Reading a nanobody's interface with prefoldin subunit 4

A lone glycine, with no side chain to cover the backbone, sits in a helix among the many glutamates and aspartates of this site. The target is prefoldin subunit 4 from Saccharomycetales, and the binder is a 120-residue nanobody. Every structure here, and every gain, loss or tie, is a computational estimate rather than a measurement.

Target sequence: MAISILNKLNEERSQKNQVEVTFEDQKKINEFSKLISKKDSLTLELNKQKQEKEYLADVSLEIELIDEDELINYKISNAFIKLKQSDAVEKLEKDGELLDLEIGKLDEQMDEIDSKLSSLKTELYTKFGDNINLER

Starting nanobody: DVQLVESGGGLVQAGGSLGLSCAASGTSFFLATMGWYRQAPGKQREMVATSDSRDETDYADSAKGRFTISRDNAKNTVYLQMNSLKPEDTAVYYCNYERRRGKRGNIEYWGQGTQVTVSS

The two are predicted to dock like this:
């Protein structure tokens, strides 16, 4: 009777499906979470910049139909300033170029984060399999 | 002034792939429609693909499903990824920049071209 109980307890311990979470694993999980938060923040900023790009592109279509010497109301921040069409187009092009550069920087940051996330996902799923969920 | 320089051309077997690129200097792509055109011997230059200032694309029927135009305004570069190449795709490929200039018409620039040869 007593020997049979002891053997069952030993079998239960040896049958445990154990994948231990080490300190290094916790650091990887924490890094993954930080990268997700940073990605969310950059995604919001990228969408904001893309919306501004769409606005400037729409304005450019309207302005290009106007005579080069005609005065138009051009929006700068929260104010309108009268400019020649040719001056407004020049300013639009410069503002658009700076916006394209900023979007390019954000895209590069997003690509770097996605690469790091992909690497961390592979490592964590390889070790933990079904015991971890990194999907959103 | 404005220069457009194509690269990536060469010899490839039918069914293969090539990526072309066109780097620009002296201008911004923000208001531009960028395009790829080609001219085979004895034929007129024809549109292959365009990408307008809103990143909307258009393709010739012969290119749809096989070719992809893309642009990176931050790098002043436009690309053409060509897959499933056929001998009929053999041509000189030209980069084009086009932009409206008020009522004076359009500003247009061309690159020197890059040869693509697709062998059977």
């Amino acid at each position: 009777m007593a020997i049979s109980i002891l053997n069952k307890l030993n079998e239960e311990r040896s049958q445990k499906n154990q994948v231990e979470v080490t300190f290094e694993d916790q650091k990887k999980i924490n890094e993954f979470s930080k990268l997700i938060s940073k990605k969310d923040s950059l995604t919001l900023e990228l969408n904001k910049q893309k919306q501004e790009k769409e606005y400037l592109a729409d304005v450019s279509l309207e302005i290009e139909l106007i005579d080069e010497d005609e005065l138009i109301n051009y929006k700068i921040s929260n104010a309108f300033i009268k400019l020649k069409q040719s001056d407004a187009v020049e300013k639009l092009e410069k503002d658009g170029e700076l916006l394209d550069l900023e979007i390019g920087k954000l895209d590069e940051q997003m690509d770097e984060i996605d690469s790091k996330l992909s690497s961390l996902k592979t490592e964590l799923y390889t070790k933990f399999g079904d015991n971890i969920n990194l999907e959103r | 002034d404005v220069q457009l320089v194509e690269s990536g051309g060469g010899l490839v077997q039918a069914g293969g792939s090539l990526g072309l690129s066109c780097a620009a200097s002296g201008t911004s792509f923000f208001l531009a429609t960028m395009g790829w055109y080609r001219q085979a011997p004895g034929k007129q230059r024809e549109m292959v693909a365009t990408s307008d200032s809103r990143d909307e694309t258009d393709y010739a029927d012969s290119a749809k499903g096989r070719f992809t135009i893309s642009r990176d305004n931050a790098k002043n570069t436009v690309y053409l990824q060509m897959n499933s190449l056929k001998p009929e795709d053999t041509a000189v490929y030209y980069c084009n920049y086009e932009r409206r200039r008020g009522k004076r018409g359009n500003i247009e620039y061309w690159g020197q071209g890059t040869q693509v040869t697709v062998s059977s």

Numbering runs sequentially along each chain, without an antibody scheme. Swaps are always in the binder, and each mutant is made from and compared with the reference, the best design so far.

1. How do R99G and R104T alter the way the binder recognises the target? In CDR3, R99 forms a salt bridge with the target's E93, and R104 with its E68. Prediction: recognition improves, and this mutant becomes the reference. G99 makes no lasting contact, while T104 hydrogen-bonds to E68, partly through the backbone. The binder's R101 takes over E93 and also reaches the target's Q85 and V89, though framework A74 leaves the target's L101. The loop may simply sit better this way.

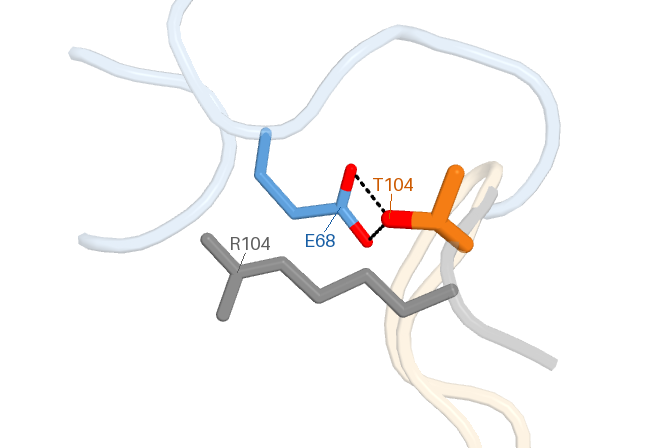
R104T beside the target's E68, with the old side chain gray, the new one orange and target residues blue. Here and below, any dashes link polar atoms that lie close in one sampled model; a bond that most other predictions lack is treated as absent in the text.

2. Is the mutant with T27Y and D55G the better binder? T27 in CDR1 grazes the target's E93, and D55 in CDR2 grazes its K53. Prediction: no, far worse. No reliable binding arrangement emerges. Such faint contacts do not explain the loss, though a bulky ring or a flexible glycine could disturb either loop.

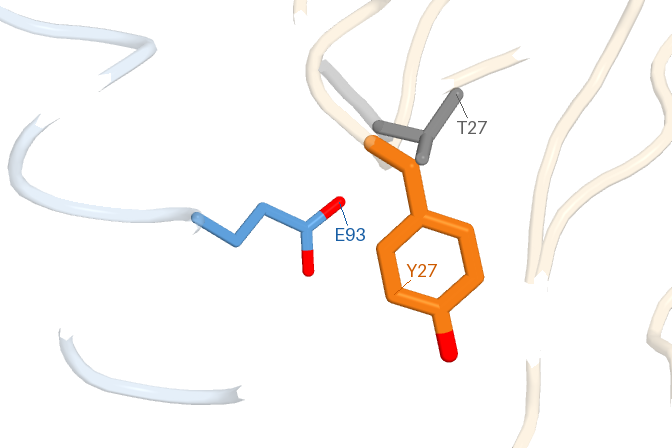
T27Y near the target's E93, with the mutant overlaid on the reference pose.

3. Do T27P, F30I, L31Y and R100I make binding tighter or looser? In CDR1, T27 brushes the target's E93, L31 rests against it, and F30 lies across the target's K53, L56 and G96, the helical glycine. R100 in CDR3 leans on the target's E64. Prediction: much looser. The model cannot place this mutant with confidence. Remodelling so much of CDR1 may spoil its fit, but no single swap can be blamed.

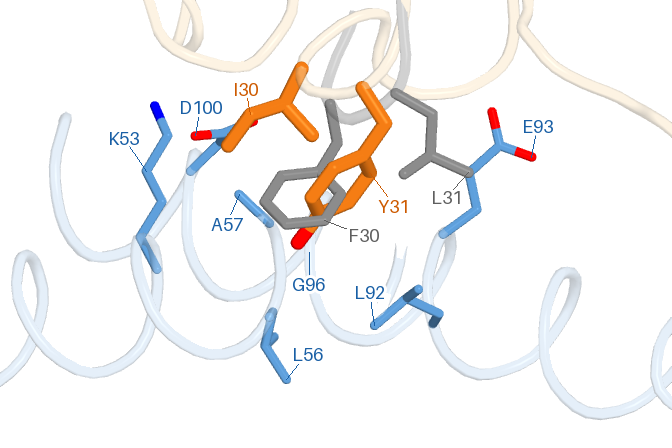
F30I and L31Y overlaid on the reference pose, by the target's K53, L56, A57, L92, E93, G96 and D100.

4. What do R54W and G102D do to recognition? R54 in CDR2 pairs with the target's D58 and lies against its L61; G102 in CDR3 skims its E64, I66, E68 and Q85. Prediction: recognition worsens greatly. The binder docks differently, with W54 against the target's E31, K34, L35 and K38, and D102 unengaged. Removing a positive charge and adding a negative one probably suits the acidic site poorly.

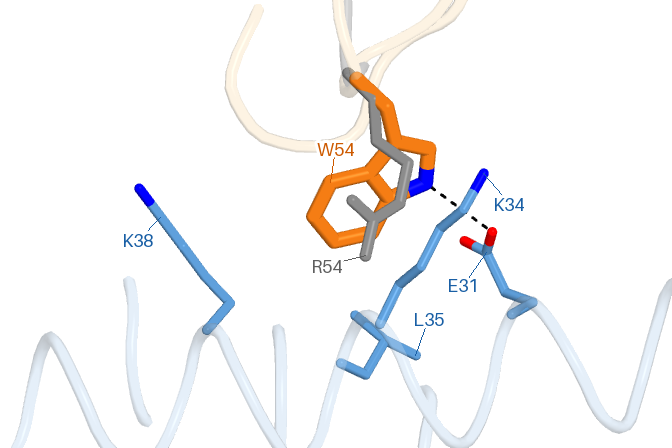
R54W by the target's E31, K34, L35 and K38, with the reference overlaid on the new pose.

5. Do L31F and R101K give a better binder? L31 touches the target's E93, while R101 bridges to that glutamate, rests on the target's V89 and makes a backbone hydrogen bond to its Q85. Prediction: no, far worse. F31 spreads across the target's S60, L92 and E93, but K101 trades its predecessor's contacts for a backbone bond to E64. The binder's K103 loses its backbone pairing with the target's E64 and I66, and R54 leaves L61. The larger ring may be displacing CDR3.

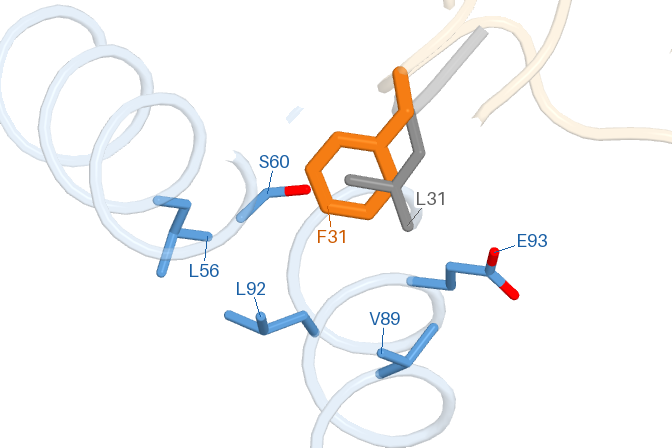
L31F among the target's L56, S60, V89, L92 and E93.

6. Is the hold tighter or looser with R54K and G105S? R54 meets the target's D58 and L61, and G105 in CDR3 makes a backbone hydrogen bond to its E68. Prediction: neither; it binds about as well, and the reference stays. K54 keeps both partners, suggesting that either long, positive side chain serves. S105 adds further contact with E68, and the binder's K103 settles against the target's I66, without evident benefit.

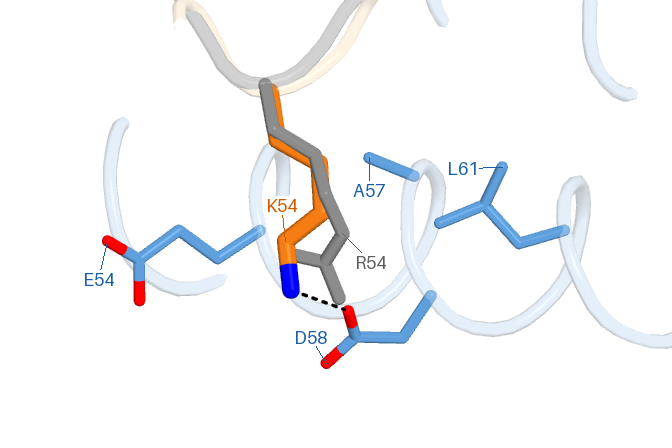
R54K beside the target's E54, A57, D58 and L61.

7. How does recognition respond to R100D and R101S? R100 lies against the target's E64, and R101 engages its Q85, V89 and E93. Prediction: it worsens sharply. No dependable complex is found. Aspartate plausibly repels E64, and serine has neither the charge nor the reach to replace the salt bridge to E93.

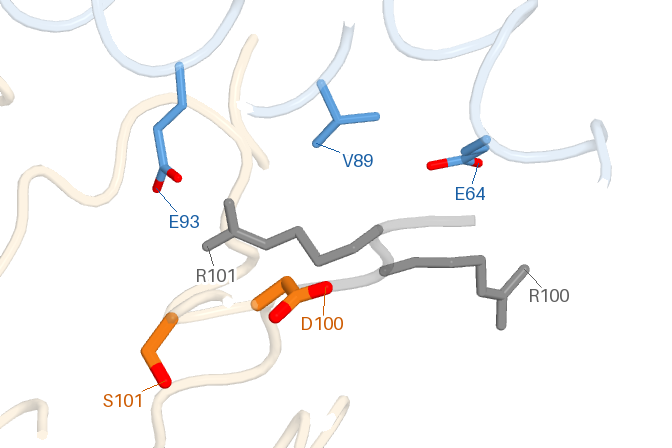
R100D and R101S overlaid on the reference pose, near the target's E64, V89 and E93.

8. Would F30W with T104K be the better binder? F30 covers the target's K53, L56 and G96, and T104 hydrogen-bonds to its E68. Prediction: no, much worse. The binder's placement becomes uncertain. Tryptophan may be too large for the space over the glycine, or lysine may unsettle CDR3, even though its charge complements E68.

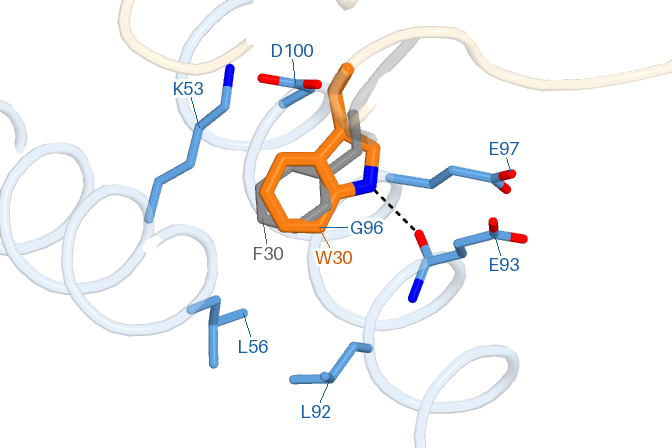
F30W with the target's K53, L56, L92, E93, G96, E97 and D100.

9. Do S53K and K103R tighten or loosen binding? S53 in CDR2 has no regular partner. K103 pairs its backbone with those of the target's E64 and I66, and rests against its D67. Prediction: binding tightens, making this the new reference. The binder's new K53 hydrogen-bonds to the target's S60, runs along L61 and forms a salt bridge with E64. R103 keeps the backbone pairing and adds a salt bridge to D67. Both swaps bring positive charge to acidic partners, a likely source of the gain.

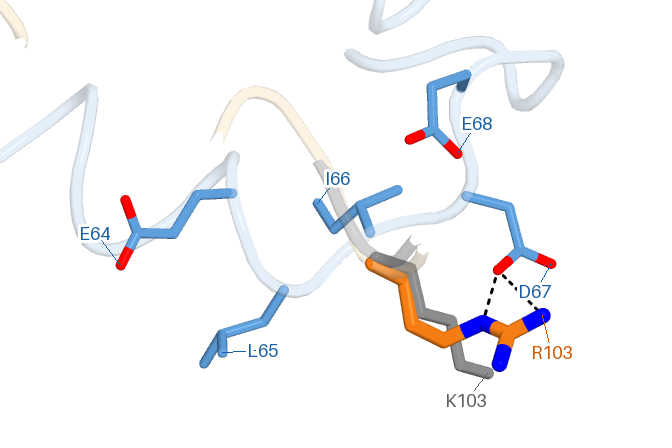
K103R alongside the target's E64, L65, I66, D67 and E68.

10. What becomes of recognition with T27I and R103K? T27 only skims the target's E93, while R103 has its backbone pairing and its salt bridge to the target's D67. Prediction: recognition is essentially unchanged, so the reference stands. I27 remains peripheral. K103 gives up the salt bridge but keeps the backbone bonds and lies against the target's I66 and D67. This suggests that the binder's K53 supplied much of the previous gain.

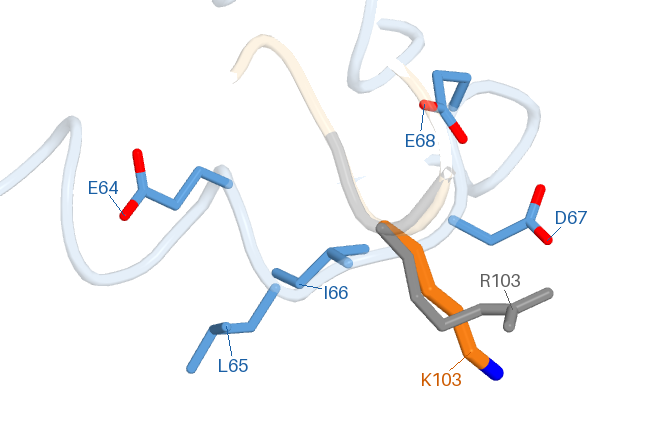
R103K next to the target's E64, L65, I66, D67 and E68.

11. Does a mutant carrying T27H and F30S bind better? T27 sits at the fringe of the target's E93, and F30 rests over its K53, L56 and G96. Prediction: no, far worse. The model settles on no trustworthy arrangement. A small, polar serine would leave the phenylalanine's patch uncovered, although the histidine may contribute too.

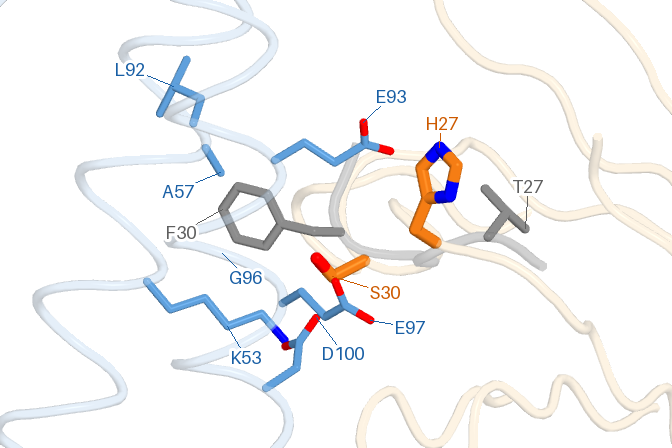
F30S and T27H overlaid on the reference pose, by the target's K53, A57, L92, E93, G96, E97 and D100.

12. Is binding tighter or looser after R54K, G99A, G102S and G105R? R54 meets the target's D58 and L61. In CDR3, G99 has no stable partner, G102 brushes the target's E64, I66, E68 and Q85, and G105 bonds to E68 through the backbone. Prediction: tighter, and all four swaps carry forward. K54 keeps only D58, A99 stays unengaged, and S102 and R105 rest against E68. The binder's T104 loses its bonds to E68, and R103 lies less closely on D67. These contacts hardly explain the gain; replacing three glycines may stiffen the loop.

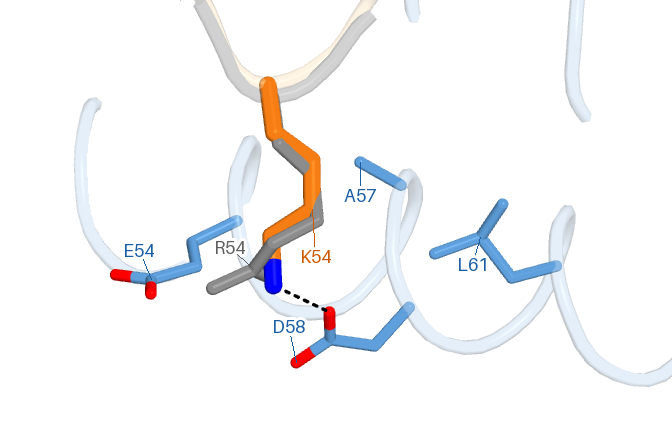
R54K with the target's E54, A57, D58 and L61.

13. How do F30Y and Y97F affect recognition? F30 now touches the target's L92 as well as K53, L56 and G96, and Y97 in CDR3 grazes its E93. Prediction: recognition worsens greatly. The binder adopts another pose, in which Y30 hydrogen-bonds to the target's E52 and K75 and lies among Y55, L56, V59 and Y74. F97 finds no steady partner. The original patch may lack room for an added hydroxyl, though the hydroxyl lost at 97 could also matter.

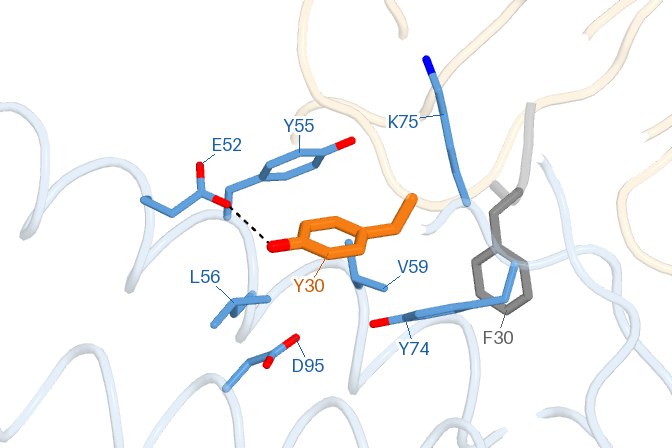
F30Y by the target's E52, Y55, L56, V59, Y74, K75 and D95, with the reference overlaid on the new pose.

14. Is the R101K and R103K mutant the better binder? R101 engages the target's Q85, V89 and E93, while R103 follows its E64 to I66 and bridges to D67. Prediction: no, comparable, and the reference is kept. K101 retains every partner; K103 keeps the backbone pairing and touches D67 without a salt bridge. Lysine can thus serve at 101, which points to L31F or the earlier loop sequence as the difficulty in mutant 5.

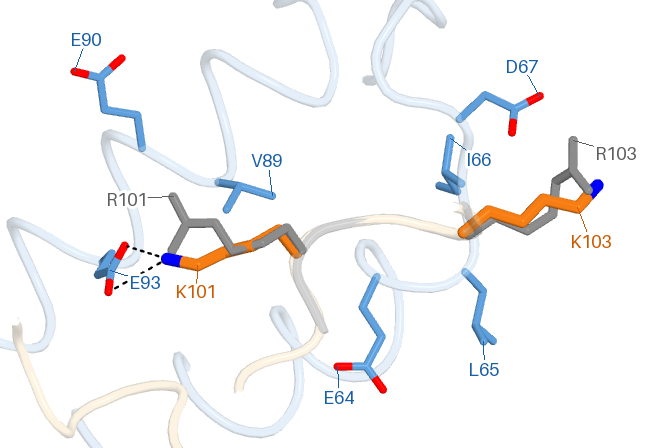
R103K and R101K with the target's E64, L65, I66, D67, V89, E90 and E93.

15. Do S28A, L31K, R101P and T104S strengthen or weaken the hold? In CDR1, S28 touches the target's E93 and E97, and L31 its E93. R101 spans the target's Q85, V89 and E93, and T104 brushes its D67. Prediction: the hold is far weaker. No convincing docking results. Proline removes both the charge and the backbone NH at 101, making it a plausible culprit among the four.

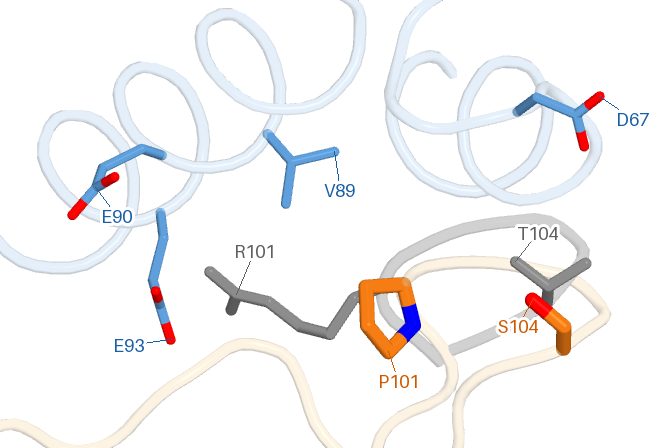
R101P and T104S overlaid on the reference pose, near the target's D67, V89, E90 and E93.

16. How do Y97F and R100G change recognition? Y97 lightly meets the target's E93, and R100 lies along its E64. Prediction: recognition becomes much worse. The binder shifts, bringing F97 against the target's F80 and leaving G100 just within reach of its V59. The arginine may help position CDR3, but Y97F, shared with mutant 13, is also suspect.

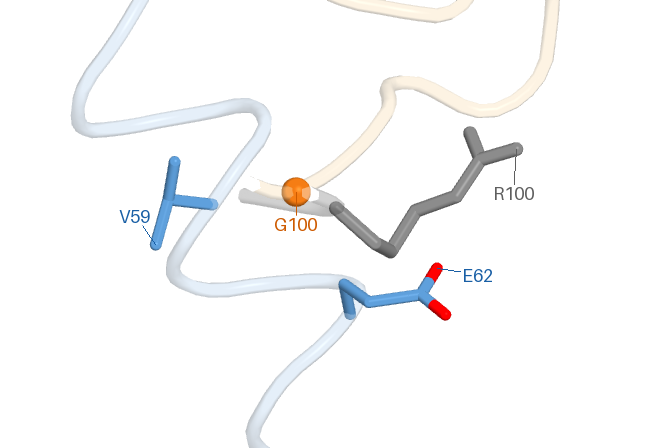
R100G near the target's V59 and E62, with the reference overlaid on the new pose.

17. Do L31G and K53A make the better binder? L31 rests on the target's E93, and the binder's K53 engages the target's S60, L61 and E64. Prediction: no, worse. Neither small replacement keeps a steady contact. The binder's F30 also loses the target's K53, R101 loses V89, and R103 no longer lies against I66. The longer side chains probably help seat their neighbours.

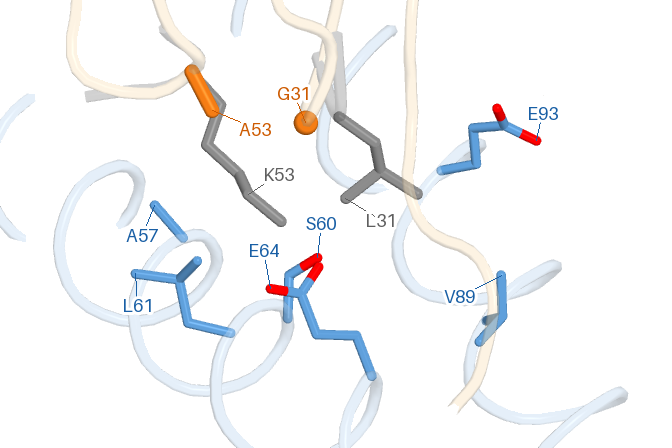
K53A and L31G with the target's A57, S60, L61, E64, V89 and E93.

The best design overall is mutant 12, predicted to bind far better than the start, with a confidently modelled interface. It carries S53K, R54K, R99A, G102S, K103R, R104T and G105R.

Final nanobody: DVQLVESGGGLVQAGGSLGLSCAASGTSFFLATMGWYRQAPGKQREMVATSDKKDETDYADSAKGRFTISRDNAKNTVYLQMNSLKPEDTAVYYCNYEARRSRTRNIEYWGQGTQVTVSS

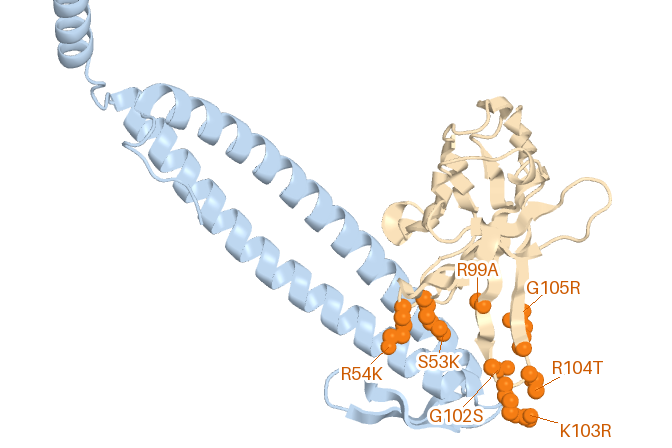
The final complex, with the target pale blue, the binder pale orange and side chains that differ from the start as orange spheres.

What does this target want from a binder? The predictions favor long, positive side chains placed to meet its acids: lysine at binder position 53 for E64, lysine or arginine at 54 for D58 and at 101 for E93, and arginine at 100 along E64. Either basic residue serves at 103, whose backbone pairs with the target's E64 and I66. The binder's S102 and R105 rest against the target's E68.

The predictions also favor keeping the binder's F30 over the target's K53, L56, L92 and G96, with S28 and L31 against E93. Framework N73 and A74 extend the interface to the target's D100 and L101.

They disfavor acidic swaps in CDR3, short replacements for the basic residues at 53, 100 and 101, and changes to F30, L31 or Y97. Because every mutant combines swaps, each of these cautions remains an inference.